Binder design against a DUF6907 domain-containing protein

The target is a DUF6907 domain-containing protein from Streptosporangium canum.

Target sequence: MDKLTNATPTTAPATLDLGILKESLTMAQRNGRACVQCGSSDYPLKPAGMLLDIAVVECDSHSWERREAADLPTWLTKPCPAWCTEGHKGSDHPDDRHHASVIYSTDLLTMDFENFGSPSKPQHRPVSLMTDLIQRHLEGEPRICLNDSTDKGTSYYMSLGEAEEIAAHLLQLIAAGRGLAAHQGEGAA

Starting minibinder: SGIKIFLVRTLTLKEGKLRLSFVYLRDQKGEKRKVVIVQKGDEIAVYDDTKRSRPVIFMIAKEYGVSEEEYAELKEFRKEFKEQVRNQ

Here is the predicted structure of the unmutated complex.
């Protein structure tokens, strides 16, 4: 067994290289003299934000002006479920028109940690599993969403019945694992 | 080729001690991505927020101890950023 159980956690590299990110800007973009998107200096420029330690700017042709939205969520035809913690607005994009609960999070301390930093300045943190209820505004019942904290993580959406079956299987496995450990202790006597 | 930047918006929290830069970009492989670059002092972390179901801002709030009021602000900021991305 080629085992590295005590080595640094092995994680997939982050998909974004911060050094390459900075090097992708021209000197004019880095100095706030050219649009961060197109590189033009032909139009008036205004602040856009910070890219690491670089104050970047954008031209008017790429600026977005916020559209005033109605205060009332006219798309919401049923009252919020009691478990919903989301605010709703008429301006919400169709993809955001859903109810969502608080998120429950469990850190997985017995498996490899993931690097949330860079290769040269690593920040290893536990992987977490996160669950919540989610229901799009036109759906008849909520589902349970399971995510992990990794960049490669997959989101699993389960009906309440599917989630119930998984919970029962987990409880059975927990009982079995604890019984085996207790049985081992008895044998040692 | 290098990385193409489409949009950058920055939110500061914890009285300026925590900076979050939301970036819409095309990476070296040509994949369009939304990332959140979080800075606290010398510490830099990168979160990939491309998948809508991945709860990136919850993960950030948990890791950095963001207050409930700040978390509400962060949720609204992310919604605004997503709207700006869709209007590109």
């Amino acid at each position: 067994m080629d085992k590295l159980t005590n080595a640094t956690p092995t994680t997939a590299p982050a998909t974004l290289d911060l050094g390459i990110l900075k090097e992708s800007l021209t000197m004019a973009q880095r100095n706030g003299r050219a649009c961060v998107q197109c590189g033009s200096s032909d139009y008036p420029l205004k602040p856009a934000g910070m890219l690491l330690d670089i104050a970047v700017v954008e031209c008017d042709s790429h600026s977005w002006e916020r559209r005033e939205a109605a205060d009332l969520p006219t798309w919401l035809t049923k009252p919020c479920p009691a478990w919903c913690t989301e605010g709703h607005k008429g301006s919400d994009h169709p993809d955001d028109r859903h109810h969502a609960s608080v998120i429950y999070s469990t850190d997985l301390l017995t498996m490899d940690f993931e690097n949330f930093g860079s290769p040269s300045k690593p920040q290893h943190r536990p992987v977490s599993l996160m669950t919540d209820l989610i229901q799009r505004h036109l759906e008849g019942e909520p589902r349970i969403c399971l995510n992990d904290s990794t960049d490669k993580g997959t989101s699993y959406y389960m009906s309440l019945g599917e989630a119930e079956e998984i919970a029962a299987h987990l409880l059975q496995l927990i009982a079995a694992g604890r019984g085996l450990a207790a049985h081992q202790g008895e044998g040692a006597a | 080729s290098g990385i193409k930047i489409f949009l950058v918006r920055t939110l500061t929290l914890k009285e300026g001690k925590l900076r979050l830069s939301f970036v819409y970009l095309r990476d070296q492989k040509g994949e369009k991505r939304k990332v959140v670059i979080v800075q606290k002092g010398d510490e830099i972390a990168v979160y990939d927020d491309t998948k809508r179901s991945r709860p990136v801002i919850f993960m950030i709030a948990k890791e950095y101890g963001v207050s409930e009021e700040e978390y509400a602000e962060l949720k609204e900021f992310r919604k605004e950023f997503k709207e700006q991305v869709r209007n590109q």

All structures and outcomes here are computed predictions, and none has been tested by experiment.

The first mutant is R54L, in the binder's first helix, where Arg54 forms a salt bridge with the target's Asp151 and hydrogen bonds to the backbone of Ser149 and Thr150. Predicted binding is essentially unchanged. Leucine settles against the target's Met130, Asn147 and Ser149, perhaps offsetting the lost polar contacts. The starting sequence remains the working design, the baseline for comparison.

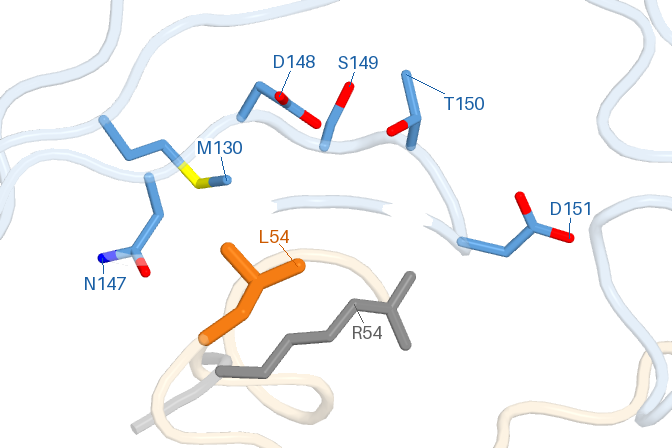
R54L beside the target's Met130, Asn147, Ser149 and Asp151, with the old side chain gray, the new one orange and target residues blue. Here and below, any dashes link polar atoms that lie close in one sampled model; the discussion ignores those that don't recur across predictions.

The next mutant combines I5L, S21L, F58I and E63K. On the binder's strands, Ile5 rests against the target's Leu21, Val36 and Leu51, and Ser21 hydrogen bonds to its Met50 backbone. In the first helix, Phe58 covers the target's Ile103, Ser105 and Met130, while Glu63 pairs with its Arg125. Predicted binding is sharply reduced, and the binder cannot be placed reliably. Lysine facing arginine is a plausible liability, but no swap can be singled out.

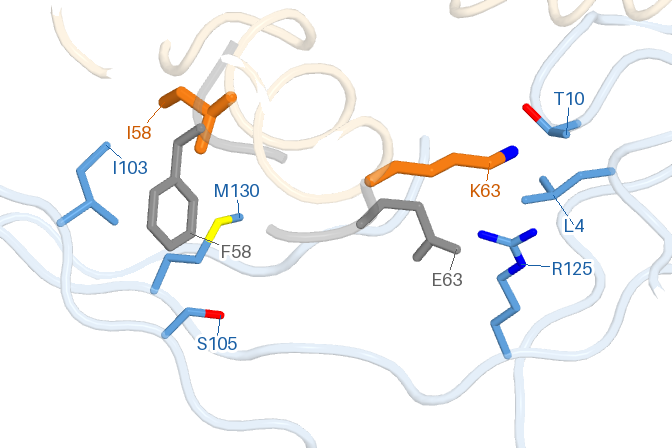
E63K and F58I with the target's Arg125, Ile103, Ser105 and Met130.

Q28Y changes a binder loop residue that leans on the target's Ile20. Predicted binding stays about the same. Tyrosine finds no lasting partner, suggesting that the original contact contributes little, and the swap is not kept.

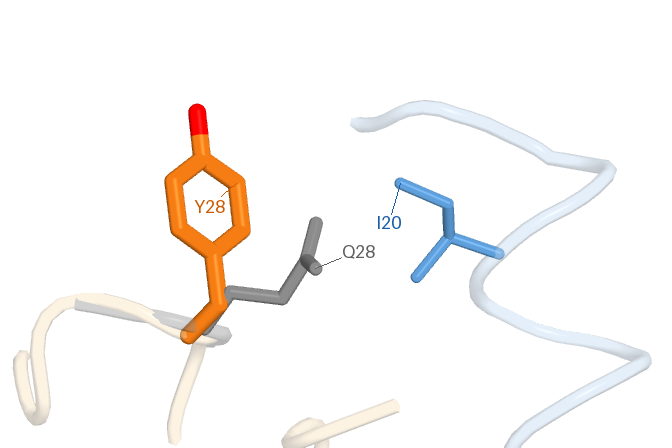
Q28Y near the target's Ile20.

R9H, K51N, R54E and F58M come together. The binder's Arg9, on its first strand, pairs with the target's Glu58, and its loop residue Lys51 hydrogen bonds to the target's Gly153 backbone. Arg54 and Phe58 have their starting partners. The mutant shows a large reduction in predicted binding. His9 lies against the target's Trp64, Asn51 loses touch, Glu54 only grazes Asn147, and Met58 retains just Ile103. Lost salt bridges and thinner packing could both contribute.

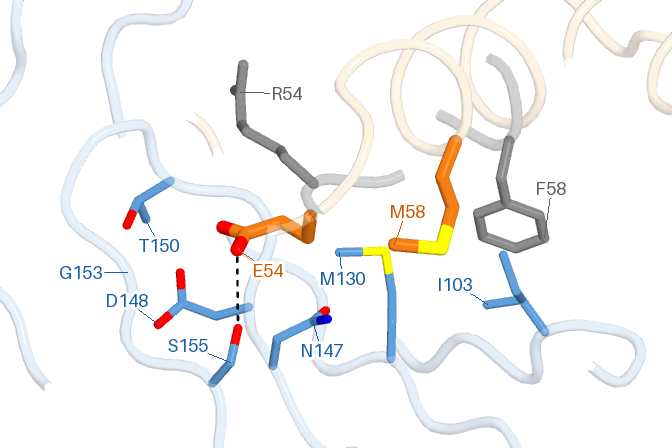
R54E and F58M with the target's Ile103, Met130 and Asn147.

P55I replaces a proline in the binder's first helix that sits against the target's Met130 and Asn147. Predicted binding is improved, and this becomes the working design. Isoleucine keeps both partners, while the binder's Arg52 gains hydrogen bonds to the target's Asn147 and the Asp148 backbone. A larger hydrophobic side chain may fill the site better, and removing proline may let the helix settle differently. In this design the binder's Arg54 pairs with the target's Asp132.

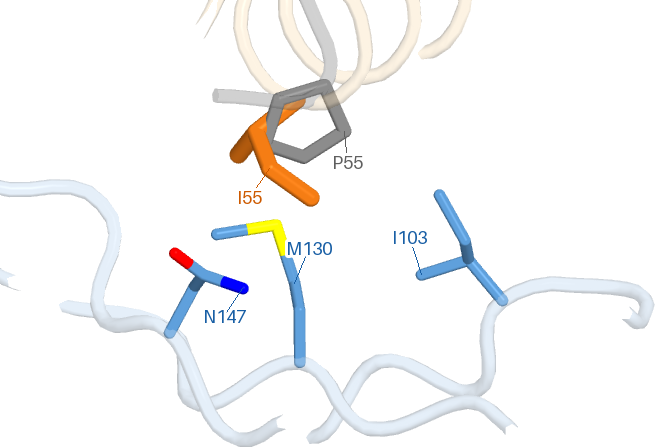
P55I with the target's Ile103, Met130 and Asn147.

Q88L alters the binder's last residue, which hydrogen bonds to the target's Gln37. There is no appreciable change in predicted binding. Leucine makes no stable contact, so the bond at this probably mobile end seems dispensable. The working design keeps glutamine.

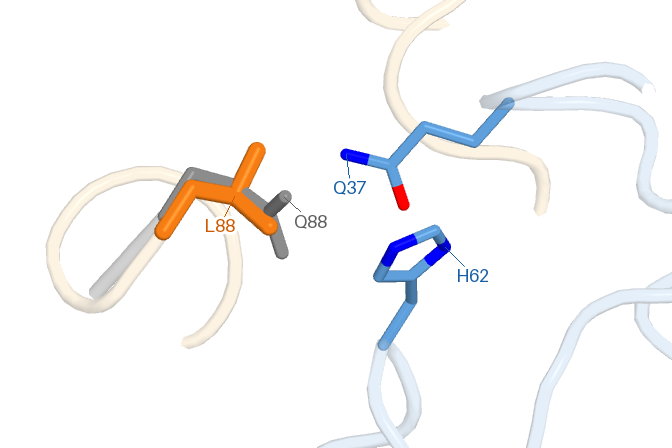
Q88L near the target's Gln37 and His62.

R54I swaps the binder arginine that now forms a salt bridge with the target's Asp132. Predicted binding is reduced. Isoleucine only brushes the target's Glu86 and Ile103, and the binder's Arg52 loses its new hydrogen bonds. Unlike leucine in the starting design, it apparently finds too little packing to replace the charge pair.

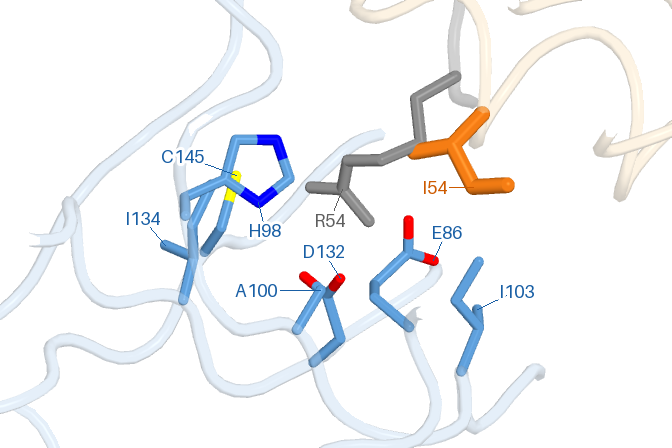
R54I with the target's Glu86, Ile103 and Asp132.

F58H changes the binder ring that lies across the target's Ile103, Ser105 and Met130. The swap reduces predicted binding. Histidine still touches Ile103 and Met130 and hydrogen bonds to Ser105, but a smaller, polar ring probably suits this largely hydrophobic patch less well.

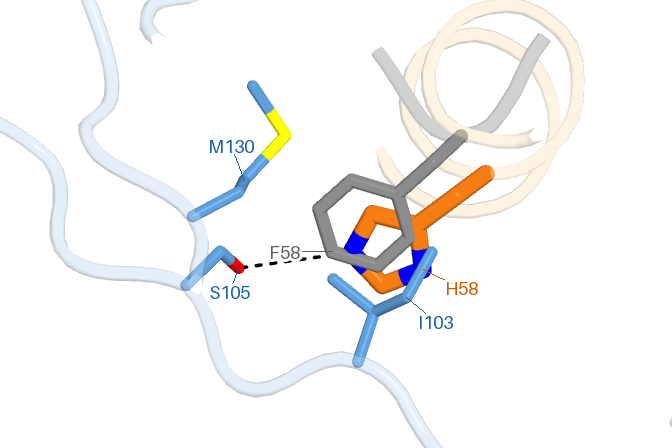
F58H with the target's Ile103, Ser105 and Met130.

Another mutant carries F6M, R54L, K79P and E80Q. Phe6, on the binder's first strand, skims the target's Gln37, and Arg54 pairs with its Asp132. In the binder's second helix, Lys79 engages the target's Asp92 and Gly87 backbone, and Glu80 pairs with its Arg66. Predicted binding is reduced, and the binder shifts position. Met6 reaches the target's Gln37 and Arg67, and Pro79 meets Thr85, while Leu54 and Gln80 have no regular partners. Lost charge pairs and a proline within a helix are likely costs, though they cannot be separated.

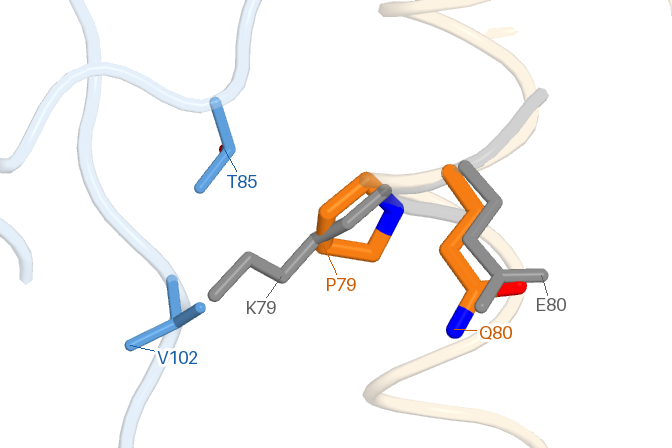
K79P and E80Q near the target's Thr85 and Val102, with the old binder laid onto the new pose.

I55V shortens the binder side chain that contacts the target's Met130 and Asn147. Predicted binding is reduced with valine. It touches the same partners, so the contacts say little, but isoleucine's extra carbon may give a closer fit than either valine or proline.

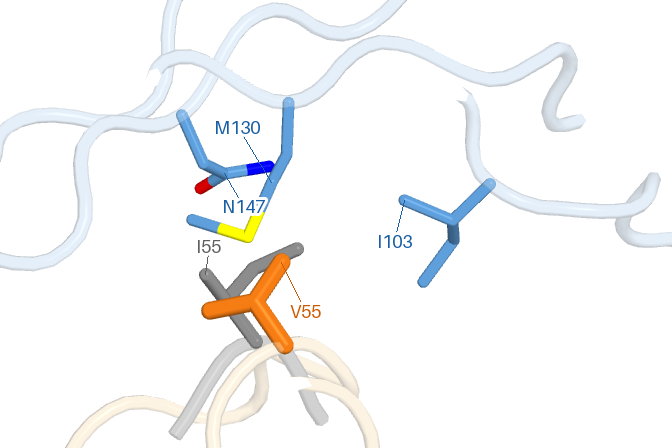
I55V with the target's Ile103, Met130 and Asn147.

K62P falls in the binder's first helix, where lysine pairs with the target's Asp107 and hydrogen bonds to its Ser128. This mutant has reduced predicted binding. Proline makes neither contact and, lacking a backbone amide hydrogen, may also distort the helix.

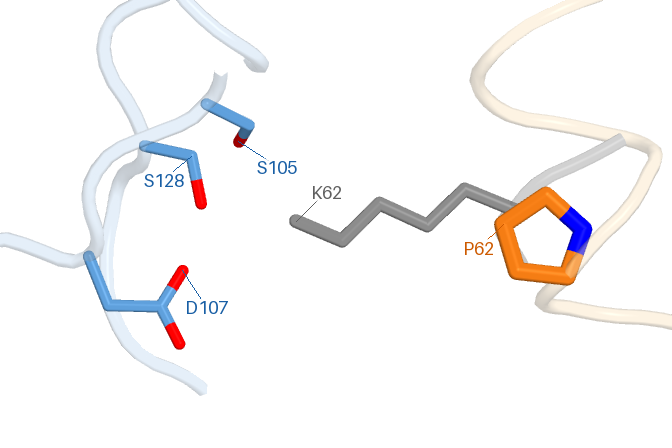
K62P with the target's Ser105, Asp107 and Ser128.

I37F enlarges a residue on the binder's third strand that lightly touches the target's Leu21 and Leu52. Predicted binding is reduced, even though phenylalanine presses against both leucines and the target's Leu18. The added contacts do not explain the result; the ring may crowd the site.

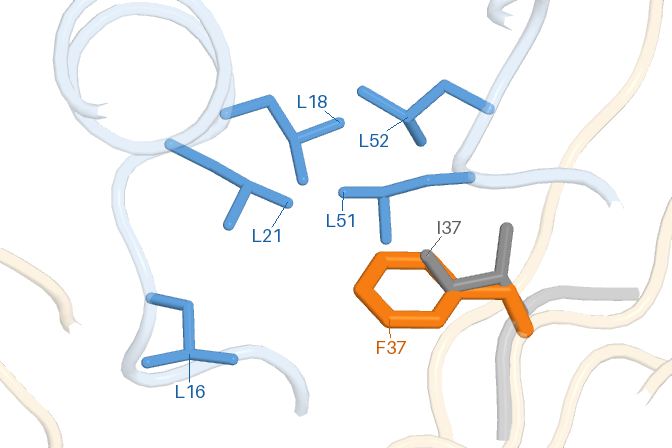
I37F among the target's Leu18, Leu21 and Leu52.

L7E is on the binder's first strand, where leucine makes only glancing contact with the target's Glu58. The swap improves predicted binding and joins the working design. Glutamate sits near the like-charged Glu58, which would ordinarily be unfavorable, so its own contacts offer no explanation. The benefit may be indirect: the binder's Phe6 gains a backbone hydrogen bond to the target's Gln37, and binder residues Arg33 and Val35 reach the target's Thr15 and Leu16.

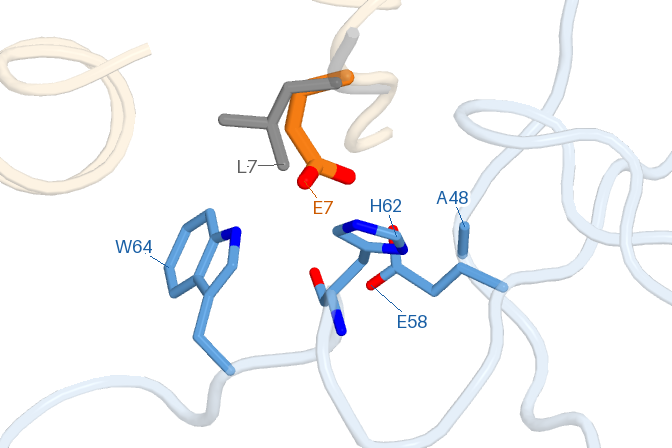
L7E with the target's Glu58, His62 and Trp64.

R54L is now tried alone on this working design, where the binder's Arg54 lies against the target's Ala100 and pairs with its Asp132. Predicted binding is greatly reduced. Leucine scarcely reaches the target's Glu86 and Ile103, and lacks the Met130 packing it found in the starting design. The same swap is thus neutral in one background and costly in another, probably because position 54 now faces a site that calls for a positive charge.

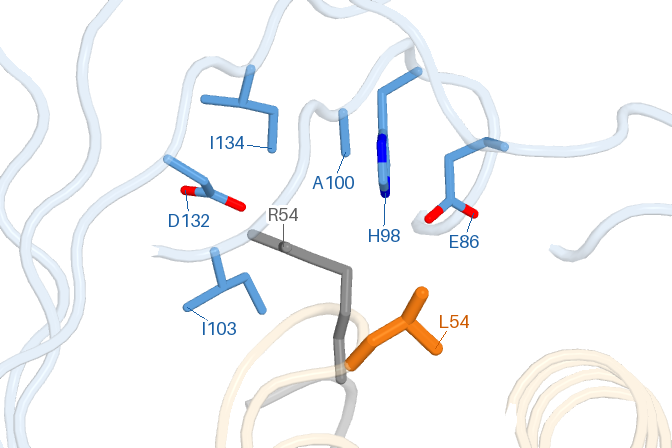
R54L with the target's Glu86, Ala100, Ile103 and Asp132.

K34L, A45V, D49A and I57V change the binder's third strand, fourth strand, following loop and first helix, respectively. None of the old residues has a persistent target contact. Together the swaps improve predicted binding, and all enter the working design. Only Val45 gains a partner, the target's Phe116. Nearby, the binder's Tyr47 also meets Phe116, and its Glu43 pairs with the target's Arg125. Better hydrophobic cover of Phe116 is a reasonable explanation, but no swap is tested alone.

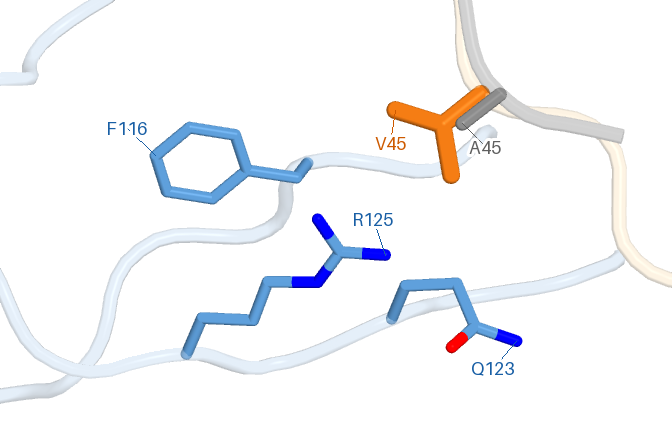
A45V with the target's Phe116, Gln123 and Arg125.

F58L replaces the binder's ring over the target's Ile103, Ser105 and Met130 with an aliphatic side chain. The result is a large reduction in predicted binding. Leucine keeps Ile103 and Met130 but misses Ser105, and the binder's Val45 and Tyr47 lose the target's Phe116. Taken with the histidine mutant, this suggests the patch needs a side chain that is both broad and nonpolar.

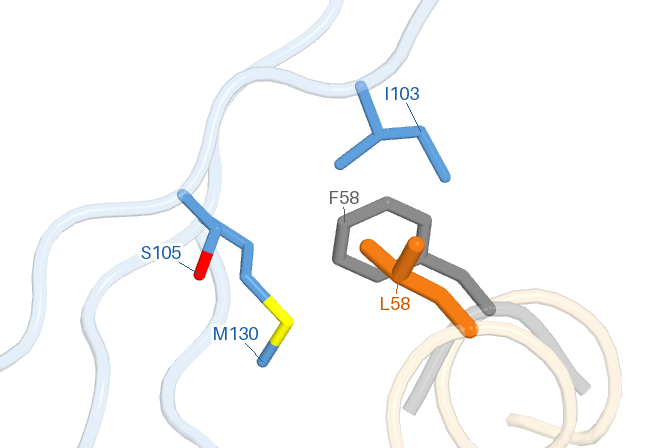
F58L with the target's Ile103, Ser105 and Met130.

The best design overall carries L7E, K34L, A45V, D49A, P55I and I57V. Its predicted binding is greatly improved over the start, and its interface is modelled with confidence.

Final minibinder: SGIKIFEVRTLTLKEGKLRLSFVYLRDQKGEKRLVVIVQKGDEIVVYDATKRSRIVVFMIAKEYGVSEEEYAELKEFRKEFKEQVRNQ

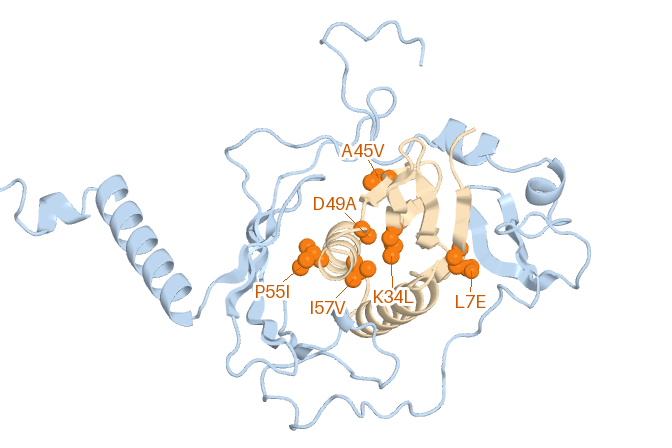
The final complex, with the target pale blue, the binder pale orange and side chains that differ from the start as orange spheres.

The predictions favor a binder whose first helix covers the target's Ile103, Met130 and Asn147, with phenylalanine at position 58 and isoleucine at 55. Beside these, they favor positive side chains: the binder's Arg54 for the target's Asp132, and its Lys62 for Asp107, although only proline is tried at 62. Glu7 is favored for unclear reasons, and Val45 against the target's Phe116 has support only as part of a group.

The final model also places hydrophobic binder strand residues against the target's Leu16, Leu18, Leu21 and Leu52, and pairs the binder's Glu63, Lys79 and Glu80 with the target's Arg125, Asp92 and Arg66. These contacts are sensible to preserve, though their individual worth is not established. Binder positions 28 and 88 appear tolerant. The predictions argue against smaller or polar residues at 58, valine at 55, a bulky ring at 37, proline in place of the helical lysines, and a hydrophobic residue at 54 once it faces the target's Asp132.